The target is a DUF5348 domain-containing protein from Ruminiclostridium papyrosolvens; the sequence used here may be a single domain of it. The binding site spans a helix and the neighboring strands and loops, and mixes charged side chains with exposed tyrosines.

Target sequence: MNSNYLKALERLKSAKSEIESFWEEGQNDNKGFENKQAYRILENVIENMGTAVYKLKRYSMQTIEGELLEHSHLDKFELIRNDNGKGIGYSFSCGDYLEVFDNESREWYAGRVEHTTRSGVTGYYFYCNELGHPFLYSGMKARVRRDE

The starting design is a helical minibinder: RMSLRELREEMERLAEKLRRGERFTAEDLEIVRRIREAKYDDDMRGKLANRDGEKYQSYYSALSDEASRQQ

Backbone model:
Amino acid sequence: MNSNYLKALERLKSAKSEIESFWEEGQNDNKGFENKQAYRILENVIENMGTAVYKLKRYSMQTIEGELLEHSHLDKFELIRNDNGKGIGYSFSCGDYLEVFDNESREWYAGRVEHTTRSGVTGYYFYCNELGHPFLYSGMKARVRRDE
Amino acid sequence: RMSLRELREEMERLAEKLRRGERFTAEDLEIVRRIREAKYDDDMRGKLANRDGEKYQSYYSALSDEASRQQ
């Protein structure tokens, strides 16, 4: 992520914290139509700022790139790191964040791991509207964001 | 889109239902679908992860599995 977006992220964190503090203190005198409207408006702003901060933080993190490998005994996938050939130490569960490289568009897409047993089809898939929720498979090019 | 408060409340309710062995109704399944589609994903998980994140991650995994099994 470029330096201007990183600076914007830091300002956003600070602004959210300050606004949230005033919003919390303002609840001590929350009577009347105007105060109730301000409370709701500020609540929405704070929620949207929190979402933006969370998403920007994720994209400021380094990636661990690799290929998915199915553990046949668990029917779950693990990422095998390109840099060392080793697994990341856990298998993906429903709701886990993942980025997948689509060979057709030659772009990375963000999504998550989900599971289906619908219509006689069972397996883990990549929940991503843009890609049409493709099933996971061994050798699929993927990456995760490095948590601290 | 569901607010953080709404998301938390629905996940608690559905997790309790699952804990009691109750089946999800059609309405419950629709709510799980909305959680999934309304980008509960990383946006809402990140917000919840700052408060009991492991709990709500576990709730989502269990709810998503149950909804998949019932459909």

Initially, binder helix 3 lies against the target helix bearing E47, T51 and R58, while binder helices 2 and 4 meet the region around target C94, R112, E114 and H115. All structures and changes in binding described here are computed predictions, not laboratory measurements. Each round makes substitutions in the binder's parent sequence, the best design up to that point, and is compared with it.

## Round 1: K47S/R69Q

With K47S/R69Q, predicted affinity is lower. Binder K47, in helix 3, forms a salt bridge with target E47, which short, neutral serine cannot replace. R69, in helix 4, has no lasting contact to lose. The missing charge pair is a plausible cause, but the variant cannot be placed reliably on the target, so its contacts are unknown.

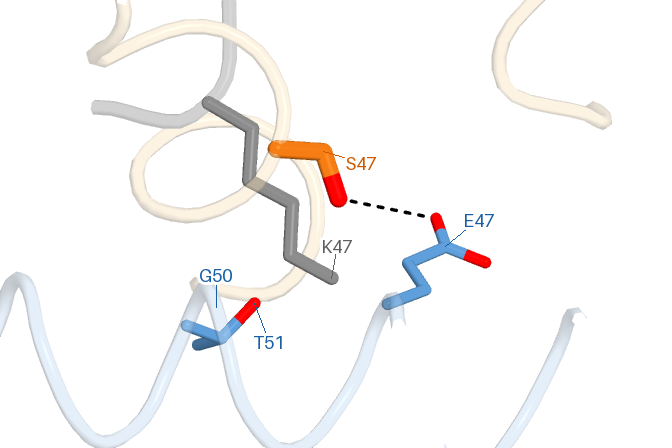
K47S near target E47, G50 and T51, with the old side chain in gray, the new one in orange and target residues in blue. Here and below, any dashes link polar atoms that lie close in one sampled model; the description keeps to bonds found in a majority of the models.

## Round 2: K47R/S64A

The K47R/S64A variant is expected to be a weaker binder. Arginine keeps the positive charge facing target E47, though with a larger, flatter tip. In helix 4, alanine removes the hydroxyl through which S64 hydrogen-bonds to target E114. The binding mode is again uncertain, and either change could be responsible.

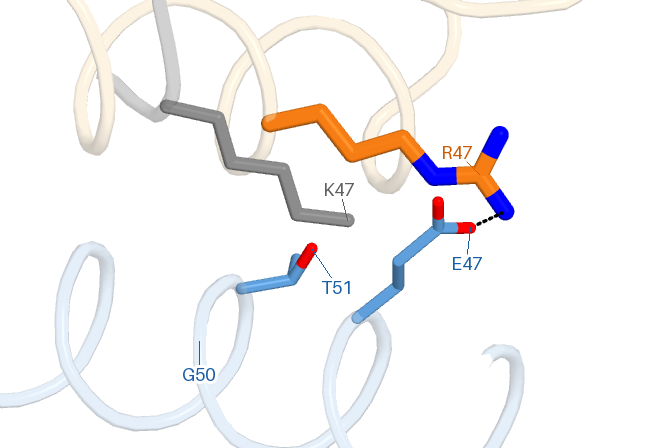
K47R beside target E47, G50 and T51.

## Round 3: K47Y/S64V

K47Y/S64V gives a predicted loss. Tyrosine cannot form the salt bridge to target E47, and valine puts a branched, nonpolar group where S64 lies against target C94 and bonds to E114. Losing both polar links may matter, but no dependable arrangement of the complex emerges to confirm it.

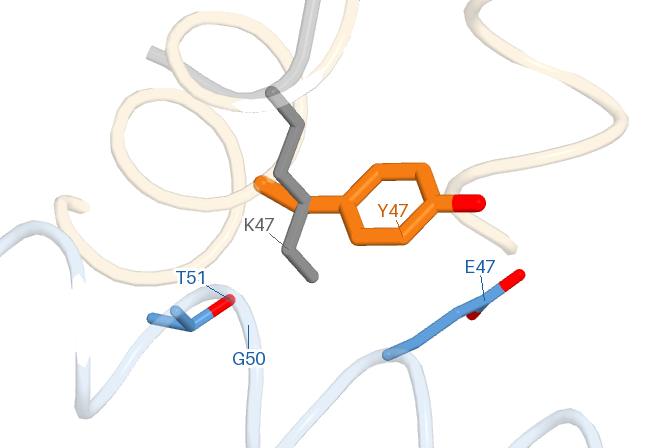
K47Y with target E47, G50 and T51.

## Round 4: D42L/R45K

Predicted affinity falls with D42L/R45K, both in helix 3. In the parent sequence, D42 rests against target R58 and Y97 and forms a salt bridge with R58, while R45 hydrogen-bonds to the backbone of target G95. Leucine removes the negative charge, and lysine has less reach and fewer hydrogen-bond donors than arginine. The variant's placement is too uncertain to show which matters.

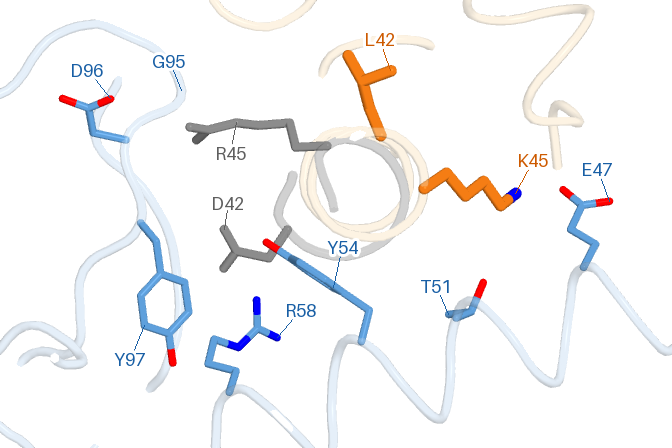
D42L/R45K laid onto the earlier design's pose, near target Y54, R58, G95 and Y97.

## Round 5: S68T/Q71W

A weaker binder is expected from S68T/Q71W. S68, late in helix 4, sits against target H115 and makes hydrogen bonds involving the backbone at H115 and T117. The terminal Q71 only grazes target R118. Threonine keeps a hydroxyl but adds a methyl group, and tryptophan adds considerable bulk. Crowding is possible, although the model gives no trustworthy complex in which to check.

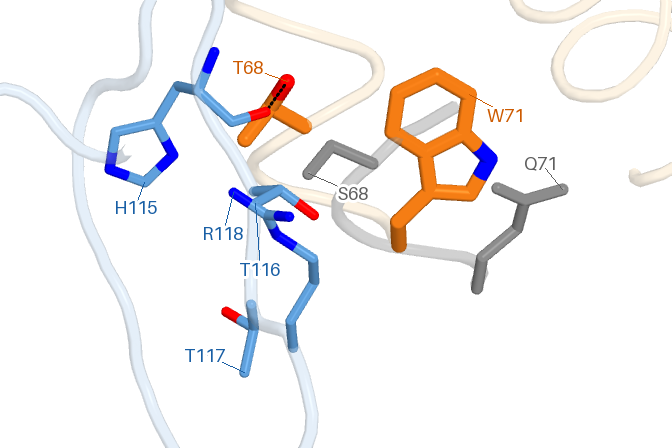
S68T/Q71W alongside target H115, T116, T117 and R118.

## Round 6: D42Q/R69F

For D42Q/R69F, predicted affinity is lower. Glutamine is polar but neutral, so it cannot keep the salt bridge from binder D42 to target R58. Phenylalanine replaces an arginine with no consistent target contact. This variant also lacks a reliable placement, but together with round 4 it suggests that the charge at position 42 is useful.

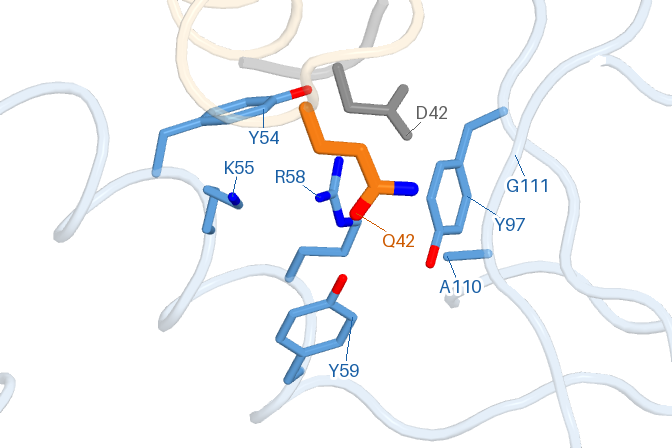
D42Q laid onto the earlier design's pose, near target K55, R58 and Y97.

## Round 7: S64A/D65E

S64A/D65E brings a predicted gain and becomes the parent sequence. In helix 4, D65 hardly reaches target C94. Glutamate, one carbon longer, lies against target C94 and Y124 and hydrogen-bonds to both the C94 backbone and Y124. A64 stays against C94 but gives up serine's bond to target E114. Elsewhere, binder Y40 gains a backbone hydrogen bond to target R112 and D42 meets target K55, while R36 leaves target Y127.

The longer reach of E65 is an attractive explanation, though neither substitution is tested alone. S64A also appears in round 2, so its effect cannot be read from either pair.

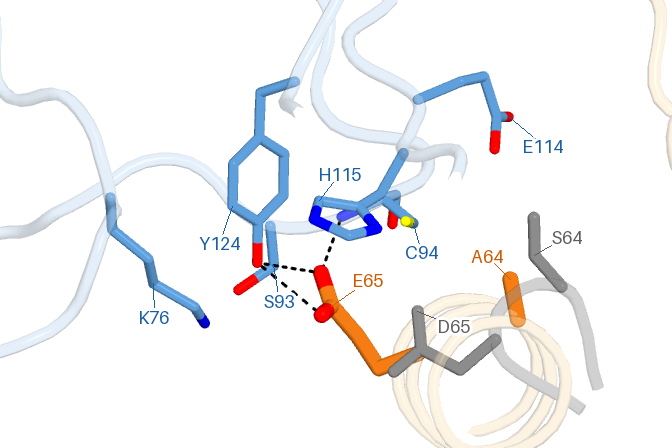
S64A/D65E among target S93, C94, E114, H115 and Y124.

## Round 8: A49S/S68I

Predicted affinity is about the same with A49S/S68I, and the parent sequence is kept. In helix 3, serine loosens the contact that A49 makes with target Y54. I68 still touches target H115 but loses serine's hydrogen bonds to H115 and T117, and binder R36 loses its bonds to target R112 and E114. New links may compensate: E65 forms a salt bridge with target K76, and R45 bonds to the target G95 backbone.

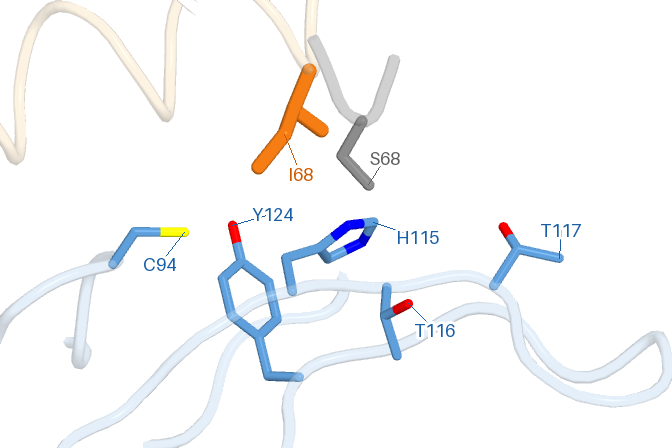
S68I near target H115, T116, T117 and Y124.

## Round 9: D42L/A49R

D42L/A49R is expected to bind more weakly. L42 loses aspartate's salt bridge to target R58 and its contact with K55, and R49 loses alanine's contact with target Y54. Neither new side chain finds a lasting partner. The binder shifts, with R45 now pairing with target E47 and D43 leaving target T51. Both substitutions plausibly suit this basic patch poorly, since one removes a negative charge and the other adds a positive one.

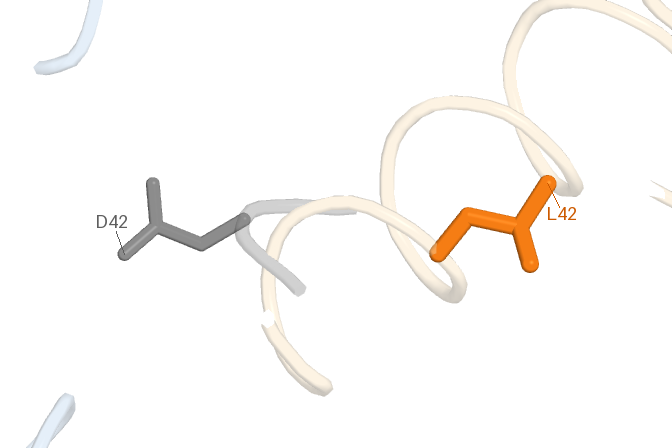
D42L with the old binder laid onto the new pose, where no target residue is close enough to be drawn.

## Round 10: R33E/K47E

The R33E/K47E pair produces a predicted loss. Position 33, in helix 2, makes no regular target contact with either residue. K47 only brushes target E47, N48 and T51 in this parent sequence, and the glutamate replacing it remains at the edge of target E47, where like charges may repel. Binder Y40 and N50 also lose hydrogen bonds to target R112 and G50, respectively.

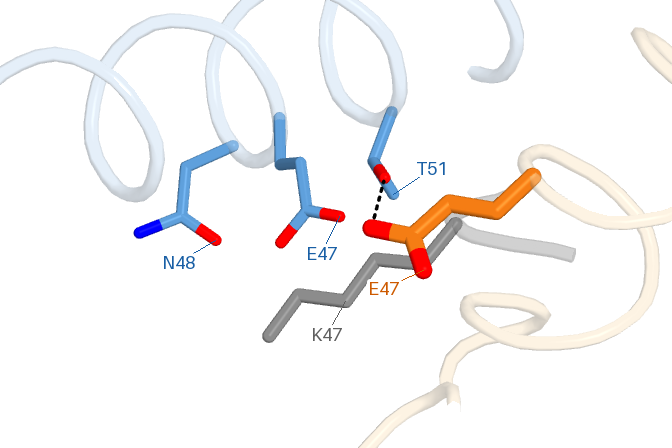
K47E facing target E47, N48 and T51.

## Round 11: R36Q/E65F

R36Q/E65F leaves predicted affinity essentially unchanged and is not carried forward. In helix 2, Q36 retains the backbone hydrogen bond to target R112 but loses arginine's salt bridge to E114. F65 trades glutamate's hydrogen bonds to target C94 and Y124 for nonpolar contact with C94 and H115. The ring may make up for the lost polar links, which appear dispensable in this combination.

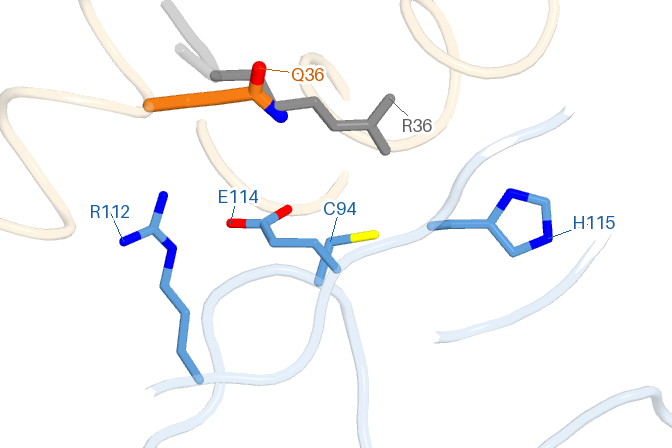
R36Q near target C94, R112, E114 and H115.

## Round 12: E37Q/R45A

With E37Q/R45A, a weaker binder is expected. E37, in helix 2, has only a marginal contact with target Y127, and glutamine has none that persists. A45 still touches target Y54 and removes a positive charge near target R58 and R112, which might seem helpful. However, it offers much less surface than arginine, and binder N50 loses its bond to the target G50 backbone. These changes may outweigh any relief from repulsion.

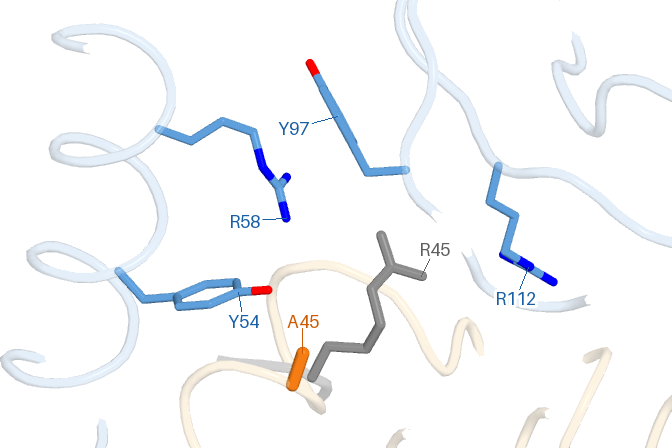
R45A beside target Y54, R58, Y97 and R112.

## Round 13: E12D/K39L

Predicted affinity is much higher with E12D/K39L, which becomes the parent sequence. Neither position 12, in helix 1, nor position 39, in helix 2, makes a sustained target contact before or after, so direct contacts do not explain the result.

The interface around helix 2 does rearrange. Binder Y40 gives up its backbone bond to target R112, settles against N129 and hydrogen-bonds to that residue's backbone. R36 loses its bonds to target R112 and E114 and comes to rest on Y127. The substitutions may alter how helix 2 sits within the binder, but their separate roles are unknown.

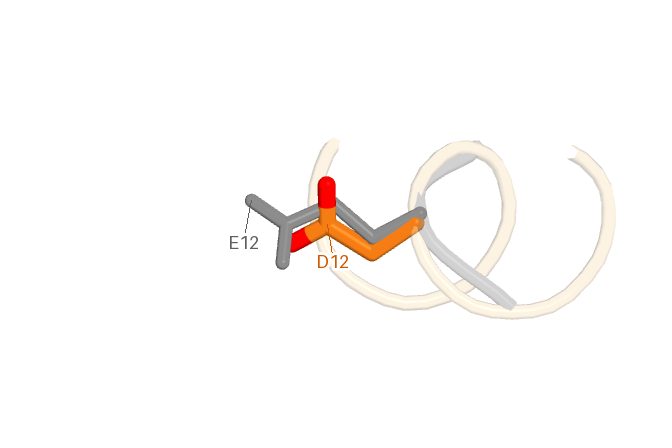
E12D with the old binder laid onto the new pose, with no target residue near enough to be drawn.

## Round 14: A49D/S68Q

A49D/S68Q causes a large predicted loss. D49 still lies against target Y54, but presses a charged group onto an aromatic ring, which probably carries a cost in shedding water. Q68 keeps contact and a hydrogen bond with target H115 but loses the bond to its backbone. Binder E65 also comes away from target C94, suggesting that the longer glutamine may disturb the seating of helix 4.

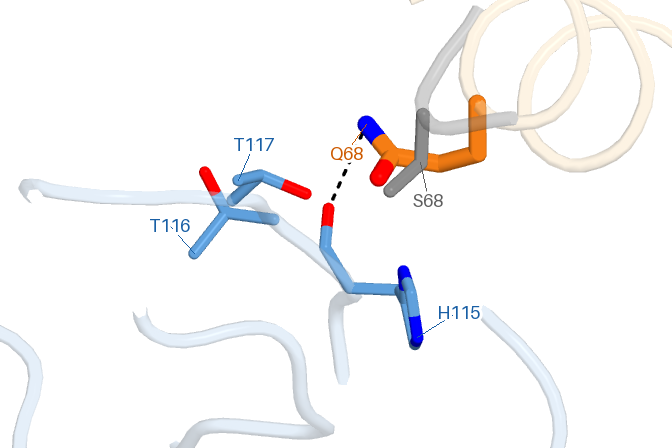
S68Q next to target H115, T116 and T117.

## Round 15: G46T/S68Y

The G46T/S68Y variant is expected to be a much weaker binder. In helix 3, T46 makes fuller contact with target T51 and Y54 than glycine does, but its neighbors R45 and K47 lose contact with target Y54 and E47, respectively. The added side chain may wedge the helices apart. Y68 touches target H115 without serine's hydrogen bonds; since isoleucine also lacks them in round 8, their loss may not be the whole explanation.

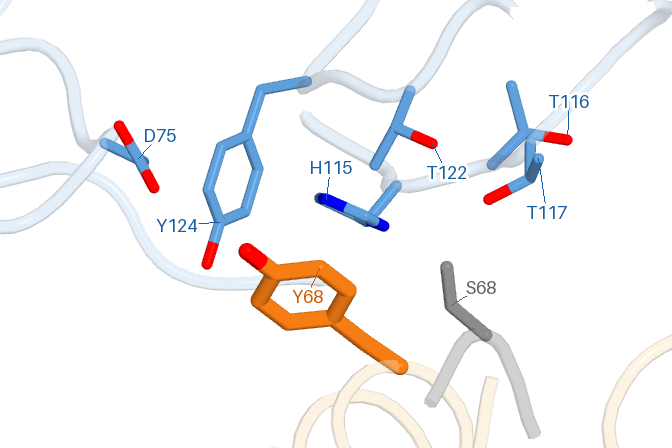
S68Y among target H115, T116, T117 and Y124.

## Round 16: G46W/N50K

Predicted affinity drops with G46W/N50K, both in helix 3. W46 covers target G50, T51 and Y54, while K50 loses asparagine's contact with G50. R45 gains a bond to the target G95 backbone but leaves Y54, and Y40 loses its hold on target N129. As with threonine, filling the space at position 46 appears to cost contacts elsewhere.

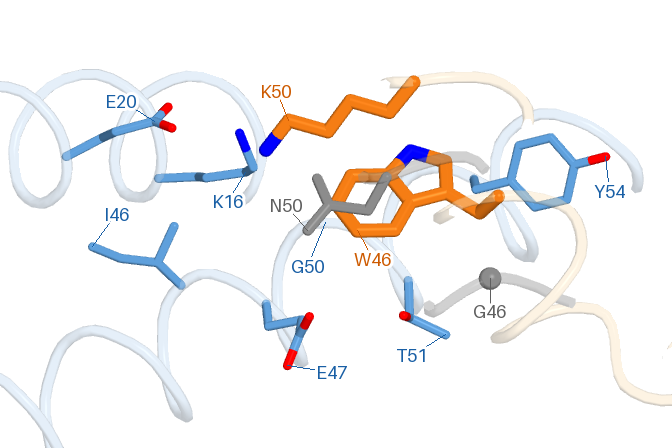
G46W/N50K near target E47, G50, T51 and Y54.

## The resulting design

The best design overall comes from round 13 and carries E12D/K39L/S64A/D65E. Its predicted affinity is much higher than that of the starting design, and its interface is modelled with confidence.

Final sequence: RMSLRELREEMDRLAEKLRRGERFTAEDLEIVRRIREALYDDDMRGKLANRDGEKYQSYYSALAEEASRQQ

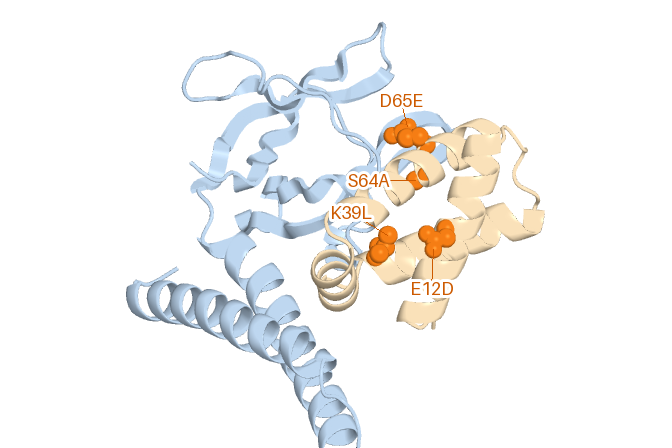
The whole final complex, with the target in pale blue, the binder in pale orange and side chains that differ from the start as orange spheres.

## What the target wants

Along the target helix, the predictions favor acidic side chains at binder positions 42 and 43: D42 pairs with target R58 and R112, and D43 with K55. They also favor a close fit, with G46 leaving room near target T51 and Y54, A49 and R45 against Y54, N50 against G50, and lysine at position 47 facing target E47.

On the strands and loops, the favored design places binder Y40 against target Y127, C128 and N129, with hydrogen bonds to N129 and E130, and R36 against E114 and Y127. Helix 4 surrounds target C94 with Y60, S61, A64 and E65, while Y60 bonds to target E114 and S68 to H115. Position 65 seems to suit a side chain with reach, either glutamate or phenylalanine. Serine is the safest choice at 68, although isoleucine is tolerated in one pairing.

The predictions argue against removing the charge at 42, replacing K47, adding a side chain at 46, putting a charge at 49, or placing glutamine or tyrosine at 68. Because all substitutions come in pairs, these preferences are inferences. Positions outside the interface also deserve attention, since the large predicted gain comes from D12 and L39 together, neither of which holds a contact with the target.